Tuning a minibinder against a Bacillota nucleotidyltransferase domain protein

The target was a nucleotidyltransferase domain-containing protein from Bacillota: MVSEKQLSLIIKKLKERLDPCLVYLFGSAVKGGMTEESDVDIAFLGDESPDEYEVFVIAQEIACMLDRDVDLINLAEASTVLQAQIVSTGKVIYCKHPEKRPIYEMKVLKEYARLNEQRRPIVERIRERGSVYGE

The starting design was a 66-residue minibinder: MREIKERMLRLVRNNPRKRALVRELFRYVAGREPSEEEIQDLGDFLDVFVEKMSERRIRKLVRIFQ

Predicted starting complex, target first:
């Protein structure tokens, strides 16, 4: 589990290095089943997009502070599927602009829904053809 | 892991910037300063990364350095 002190350290480091507007904790730290060897999975959204190496370094700094492996995800560069997973199941641990958060999350979930519509299996389309008579 | 270490060696050996970057990372990975042997031998240096980092993490570092 991630303690309140550990959360404060994570938020402080991220604010210093990335100045994020939104931070989630996700994965096993939220779902349960976390072991001492489990990663601490963190995602952030910010106005600027730092390079991958800088994000990796920050993750290692946090890992050192926590004595745990840390995965740090830039939501701006994450796939739609991963963003949808994180906004649906993650826990917000820091939010600079509470009024903007629902707008972002709705955009992600709308885009995810659009992607799933394109990927519906043929079986489901056959069932929809049958329902046309009732409409 | 030996394959992953060899890949890191190749990416870092002849790139002064990447060598500086892994020197910067060492303290966070190992929780200490490198020994004199580790400073002088990149193989001994990177052994610490292989020992202390999960395979998933070191593969991510390799990907970033490519």
């Amino acid at each position: 589990m991630v303690s309140e002190k550990q959360l404060s350290l994570i938020i402080k480091k991220l604010k210093e290095r990335l100045d994020p507007c939104l931070v989630y904790l996700f994965g096993s730290a939220v779902k349960g089943g976390m072991t001492e060897e489990s990663d601490v999975d963190i995602a952030f959204l910010g106005d600027e997009s730092p390079d991958e190496y800088e994000v990796f370094v920050i993750a290692q700094e946090i890992a050192c502070m926590l004595d745990r492996d840390v995965d740090l995800i830039n939501l701006a560069e994450a796939s739609t599927v991963l963003q949808a997973q994180i906004v649906s199941t993650g826990k917000v641990i820091y939010c600079k602009h509470p009024e903007k958060r629902p707008i972002y999350e709705m955009k992600v979930l709308k885009e995810y829904a659009r992607l799933n519509e394109q990927r519906r299996p043929i079986v489901e389309r056959i069932r929809e053809r049958g329902s046309v008579y009732g409409e | 892991m030996r394959e992953i270490k060899e890949r890191m060696l190749r990416l870092v050996r002849n790139n002064p910037r990447k060598r500086a970057l892994v020197r910067e990372l060492f303290r966070y990975v190992a929780g200490r300063e490198p020994s004199e042997e580790e400073i002088q031998d990149l193989g001994d240096f990177l052994d610490v990364f292989v020992e202390k980092m999960s395979e998933r993490r070191i593969r991510k570092l390799v990907r970033i350095f490519q």

The site on the target paired a helical face with an acidic patch. Y53, F56 and V57 gave the face a hydrophobic center, bordered by E52, Q60, E61 and C64, while D39, D69 and D71 formed the patch on nearby loops and a strand. The binder met this surface with helix 2, helix 5 and the loop leading into helix 5.

All structures and outcomes here were computed, and none was confirmed by experiment. Each variant was built on the best design so far, the template, and compared with it. Mutations always refer to the binder.

Y28->R/R57->Q/L61->F underperformed the starting design in silico. In the template, Y28 lay against target E61 and C64, and L61 against target F56, while R57 formed a salt bridge with target D71 and a hydrogen bond to the backbone of V70. The variant had no reliable predicted placement, so its new contacts were unknown.

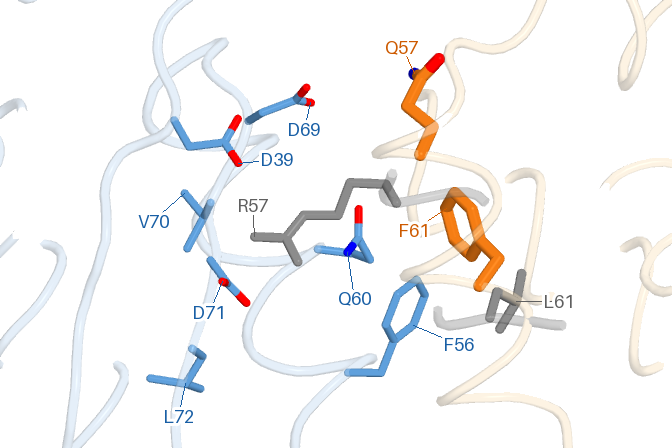
R57->Q and L61->F overlaid on the template's pose near target F56, V70 and D71, with old side chains gray, new ones orange and target residues blue. The close-ups each come from a single predicted structure, whose polar contacts are dashed; a bond that most other predictions lack is treated as absent in the text.

L21->N/M53->F/R57->Y also fell short of the template. Binder L21 had rested on target Y53, and binder M53 on target F56. Asparagine offers less hydrophobic surface than leucine, and tyrosine cannot keep arginine's salt bridge, but with the pose uncertain these were only possible causes.

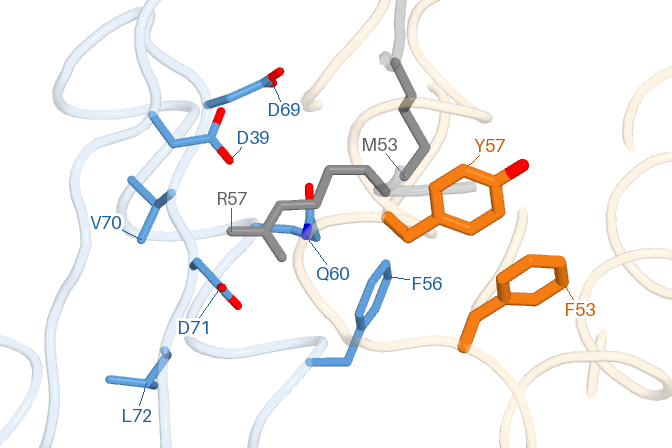
R57->Y and M53->F on the template's pose, near target F56, Q60 and D71.

With Y28->R/R56->Y/I64->N, the design underperformed in silico. On helix 5, R56 had paired with target D39, and I64 had nestled against target E52, Y53 and F56. A polar asparagine may have suited those rings poorly, though the model gave no dependable complex to check.

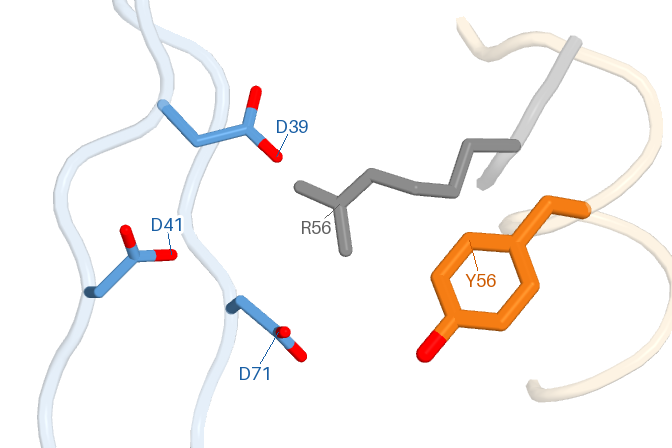
R56->Y on the template's pose, near target D39, D41 and D71.

Y28->F/M53->R came out behind the template. It removed a hydroxyl from the ring lying on target E61 and C64, and put a charge where methionine had touched target F56. The binder's position became unclear, and either mutation could have been responsible.

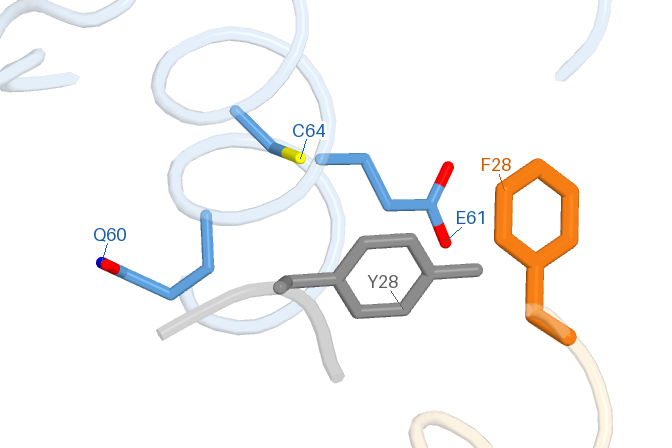
Y28->F on the template's pose, beside target Q60, E61 and C64.

E24->T/M53->R likewise underperformed. E24, on helix 2, had only grazed target Y53 and V57, and the new contacts could not be resolved. Suspicion fell on the recurring arginine beside target F56, although it was never tested alone.

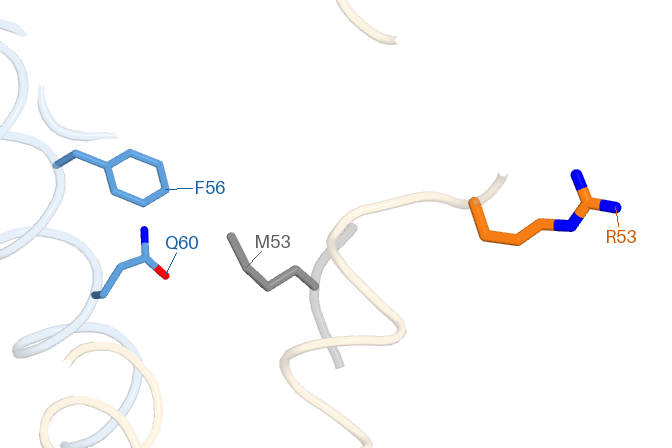
M53->R on the template's pose, beside target F56 and Q60.

L21->S/F65->L did worse than the template in silico. Both original side chains had leaned on target Y53, from different helices. Shrinking them together plausibly left that ring less covered, but the predicted arrangement was too uncertain to show it.

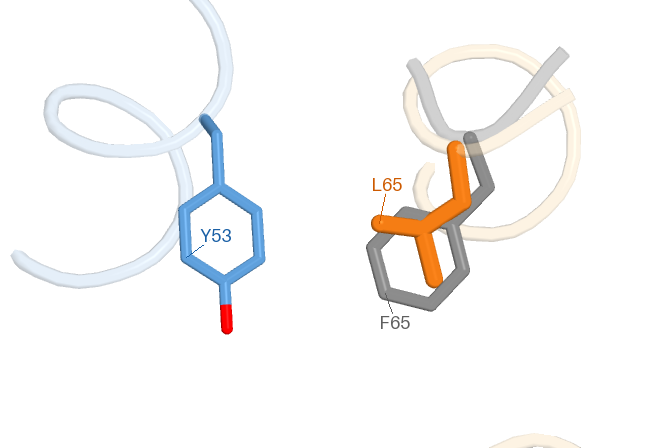
F65->L beside target Y53.

R27->L/Y28->L/I64->S underperformed as well, leaving the starting design as the template. Binder R27 had made no lasting contact, so the likelier costs were losing the ring against target E61 and C64, or the hydrophobic bulk against target Y53 and F56. No trustworthy pose emerged.

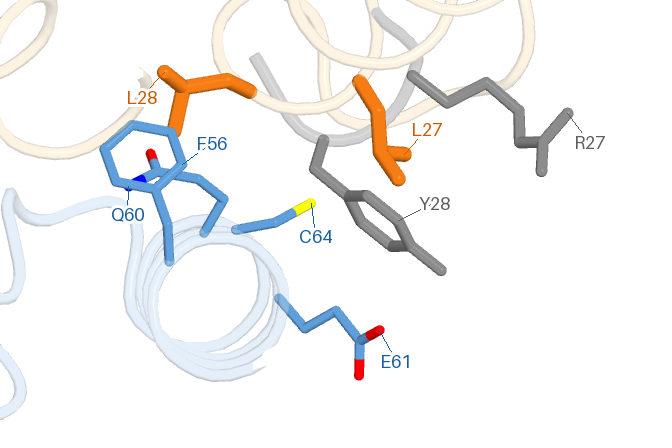
Y28->L and R27->L on the template's pose, near target Q60, E61 and C64.

L21->M/R57->Q outperformed the starting design in silico by a wide margin and became the template. M21 kept leucine's backbone hydrogen bond and packing with target Y53, using a longer, more flexible side chain. Q57 gave up the salt bridge to target D71 and the bond to the V70 backbone, and hydrogen bonded to target Q60 and D71 instead. An amide can both donate and accept hydrogen bonds, which may suit this junction between helical face and acidic patch. Neither mutation could take sole credit.

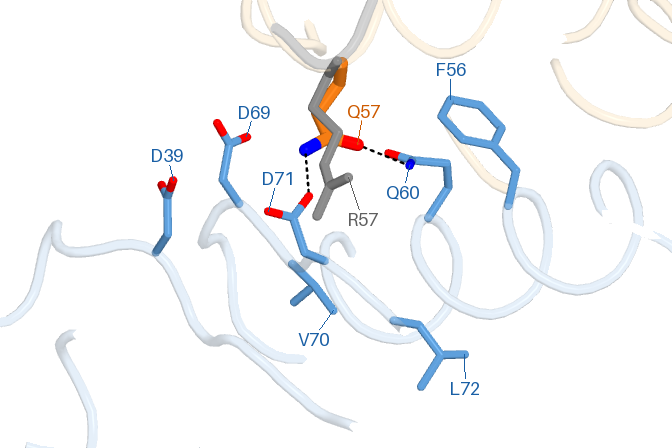
R57->Q among target F56, Q60, D69, V70 and D71.

R56->Y/F65->L performed about level with the new template and was not kept. Binder R56 had formed salt bridges with target D39 and D71, whereas tyrosine lay against D71 and hydrogen bonded to it. L65 lost the steady contact that phenylalanine had made with target Y53. Either both changes were tolerated or their effects offset each other.

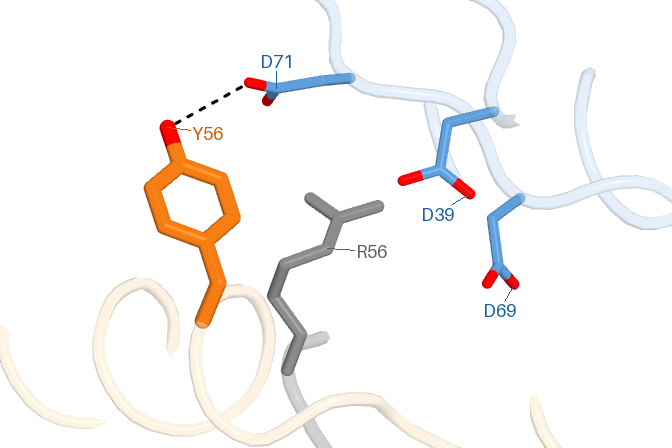
R56->Y beside target D39, D69 and D71.

M53->D/K60->Y underperformed badly in silico. Both original residues had touched target F56, and binder K60 had also paired with target D71. Adding a negative charge and removing a positive one near an acidic patch was probably unfavorable, though the variant could not be placed with confidence.

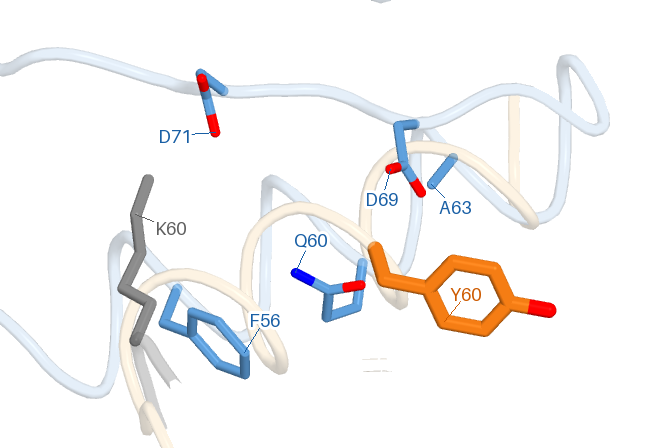
K60->Y on the template's pose, near target F56, Q60 and D71.

M21->L/Y28->R/Q57->N fell far below the template. It restored leucine at target Y53, replaced the tyrosine that now lay on target V57 and E61, and shortened the amide bonded to target Q60 and D71. Asparagine may have lacked the reach, but there was no reliable structure to separate the three effects.

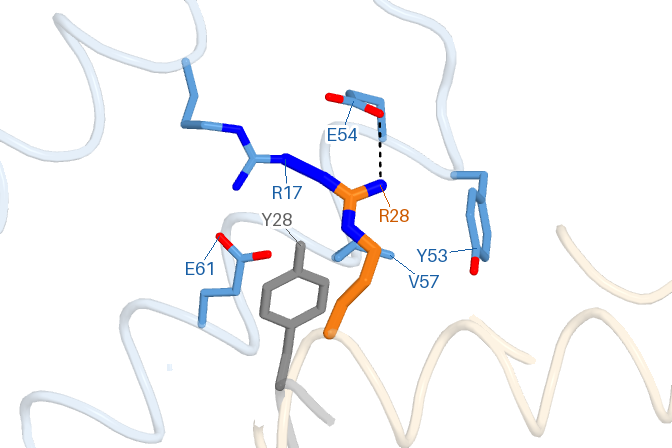
Y28->R near target R17, V57 and E61.

For S54->N/F65->W, the result was another large drop in silico. S54, in the binder's loop, had hydrogen bonded to target D69, and F65 had touched target Y53. Both replacements were bigger, so crowding was one possibility, which the uncertain pose left open.

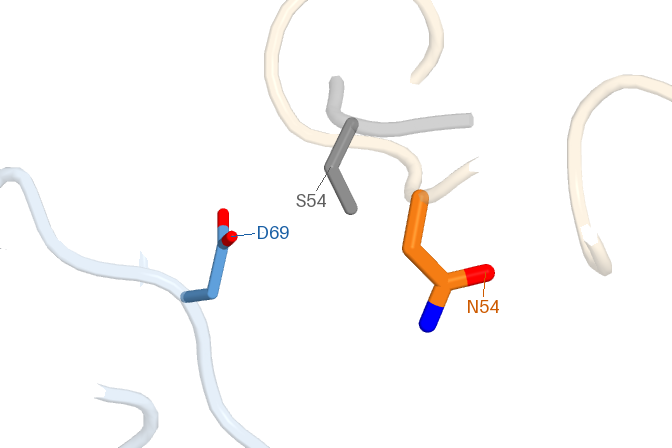
S54->N beside target D69.

L25->V/L61->T strongly underperformed the template. These leucines had covered the center of the site, L25 on target F56, V57 and Q60, and L61 on target Y53 and F56. The model settled on no convincing complex, perhaps because shorter, beta-branched side chains could not fill the same space.

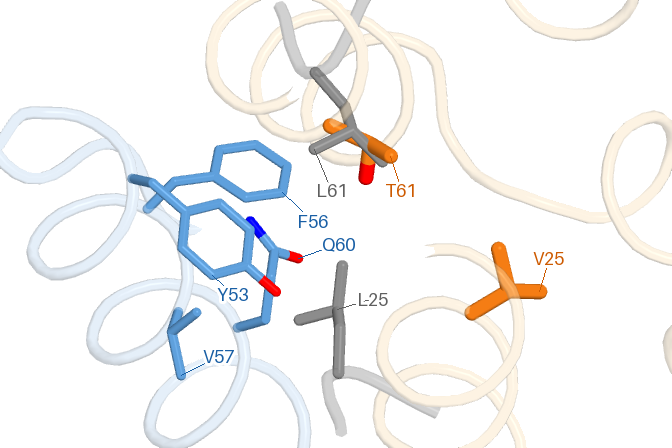
L25->V and L61->T on the template's pose, against target Y53, F56, V57 and Q60.

M21->Y/L25->K/V29->T also did far worse in silico. On helix 2, it put a bulky ring next to target Y53 and a charge against target F56 and V57, while V29 had no stable contact to lose. Burying lysine would be expected to be costly, although the new geometry remained unknown.

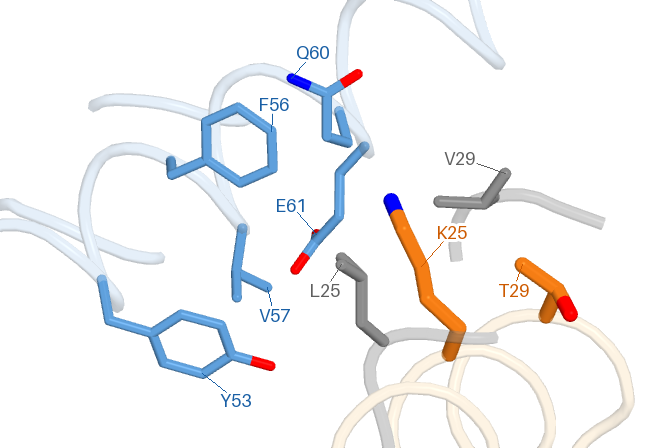
L25->K and V29->T on the template's pose, near target F56, V57, Q60 and E61.

N15->S/Y28->R/I58->L outperformed the template in silico, and all three mutations were carried forward. Like the tyrosine before it, R28 lay along target V57 and E61, but it added a salt bridge to E61, despite sitting near the like charge of target R17. Elsewhere, binder V29 gained contact with target C64, binder M53 and Q57 settled against target Q60, and binder L25 drew away from target F56.

The salt bridge was a tempting explanation, since binder positions 15 and 58 made no steady target contact before or after. Yet Y28->R had also appeared in three underperforming variants. Its companions there may have masked a benefit, or S15 and L58 may have helped indirectly here.

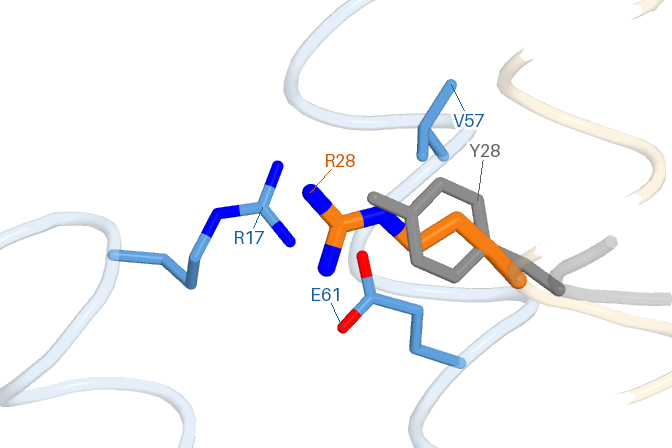
Y28->R with target R17, V57 and E61.

R56->Y/R63->Q underperformed this template by a large margin. R56 had been pairing with target D39, D69 and D71, while tyrosine touched and hydrogen bonded to D71 only. Binder position 63 had no steady target contact either way. Binder S54 lost its bond to target D69, and binder V29 and Q57 lost their packing on target C64 and Q60, respectively. In exchange, L25 returned to target F56 and Q57 bonded to the backbone of target V70. R56->Y had earlier been part of a neutral variant, so arginine may have mattered more once it also reached D69, or R63->Q carried a cost of its own.

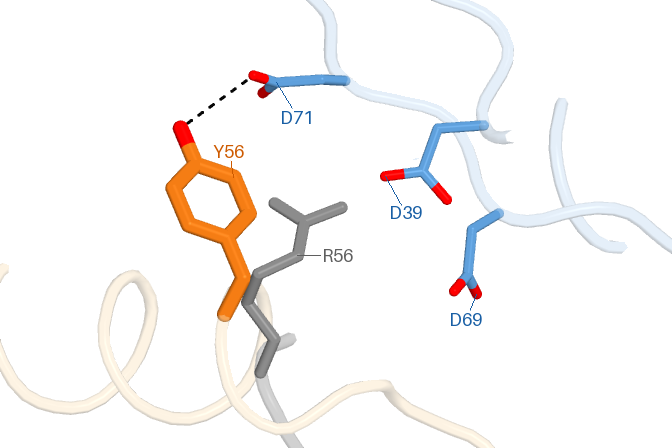
R56->Y with target D39, D69 and D71.

The best design overall carried N15->S/L21->M/Y28->R/R57->Q/I58->L and far outperformed the start in silico, with a confidently predicted interface: MREIKERMLRLVRNSPRKRAMVRELFRRVAGREPSEEEIQDLGDFLDVFVEKMSERQLRKLVRIFQ

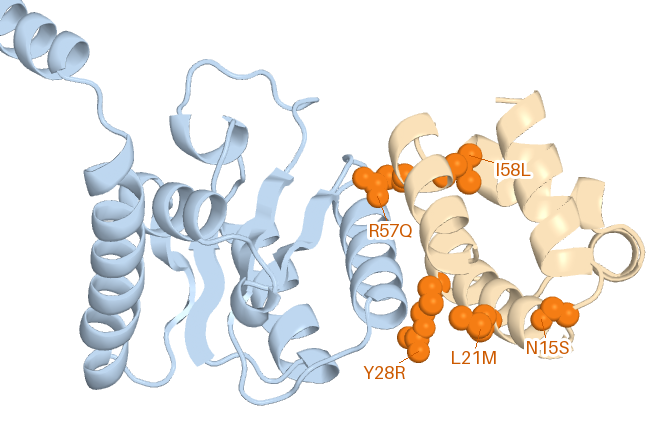
The final complex, with the target pale blue, the binder pale orange and side chains that differ from the start as orange spheres.

Against this target, the predictions favored hydrophobic cover for Y53, F56 and V57, supplied by binder M21, L25, M53, L61 and I64, with F65 seemingly more negotiable. At the acidic patch, they favored positive side chains at binder positions 56 and 60, a small hydrogen bonding residue at 54, and glutamine at 57 linking target Q60 and D71. Arginine at binder position 28 suited target E61, though only in some company.

The changes to avoid, by the same predictions, were shorter, polar or charged residues over the hydrophobic center, and replacements that left the binder more negative beside the target's aspartates. Because every variant combined mutations, these preferences remained inferences about each position.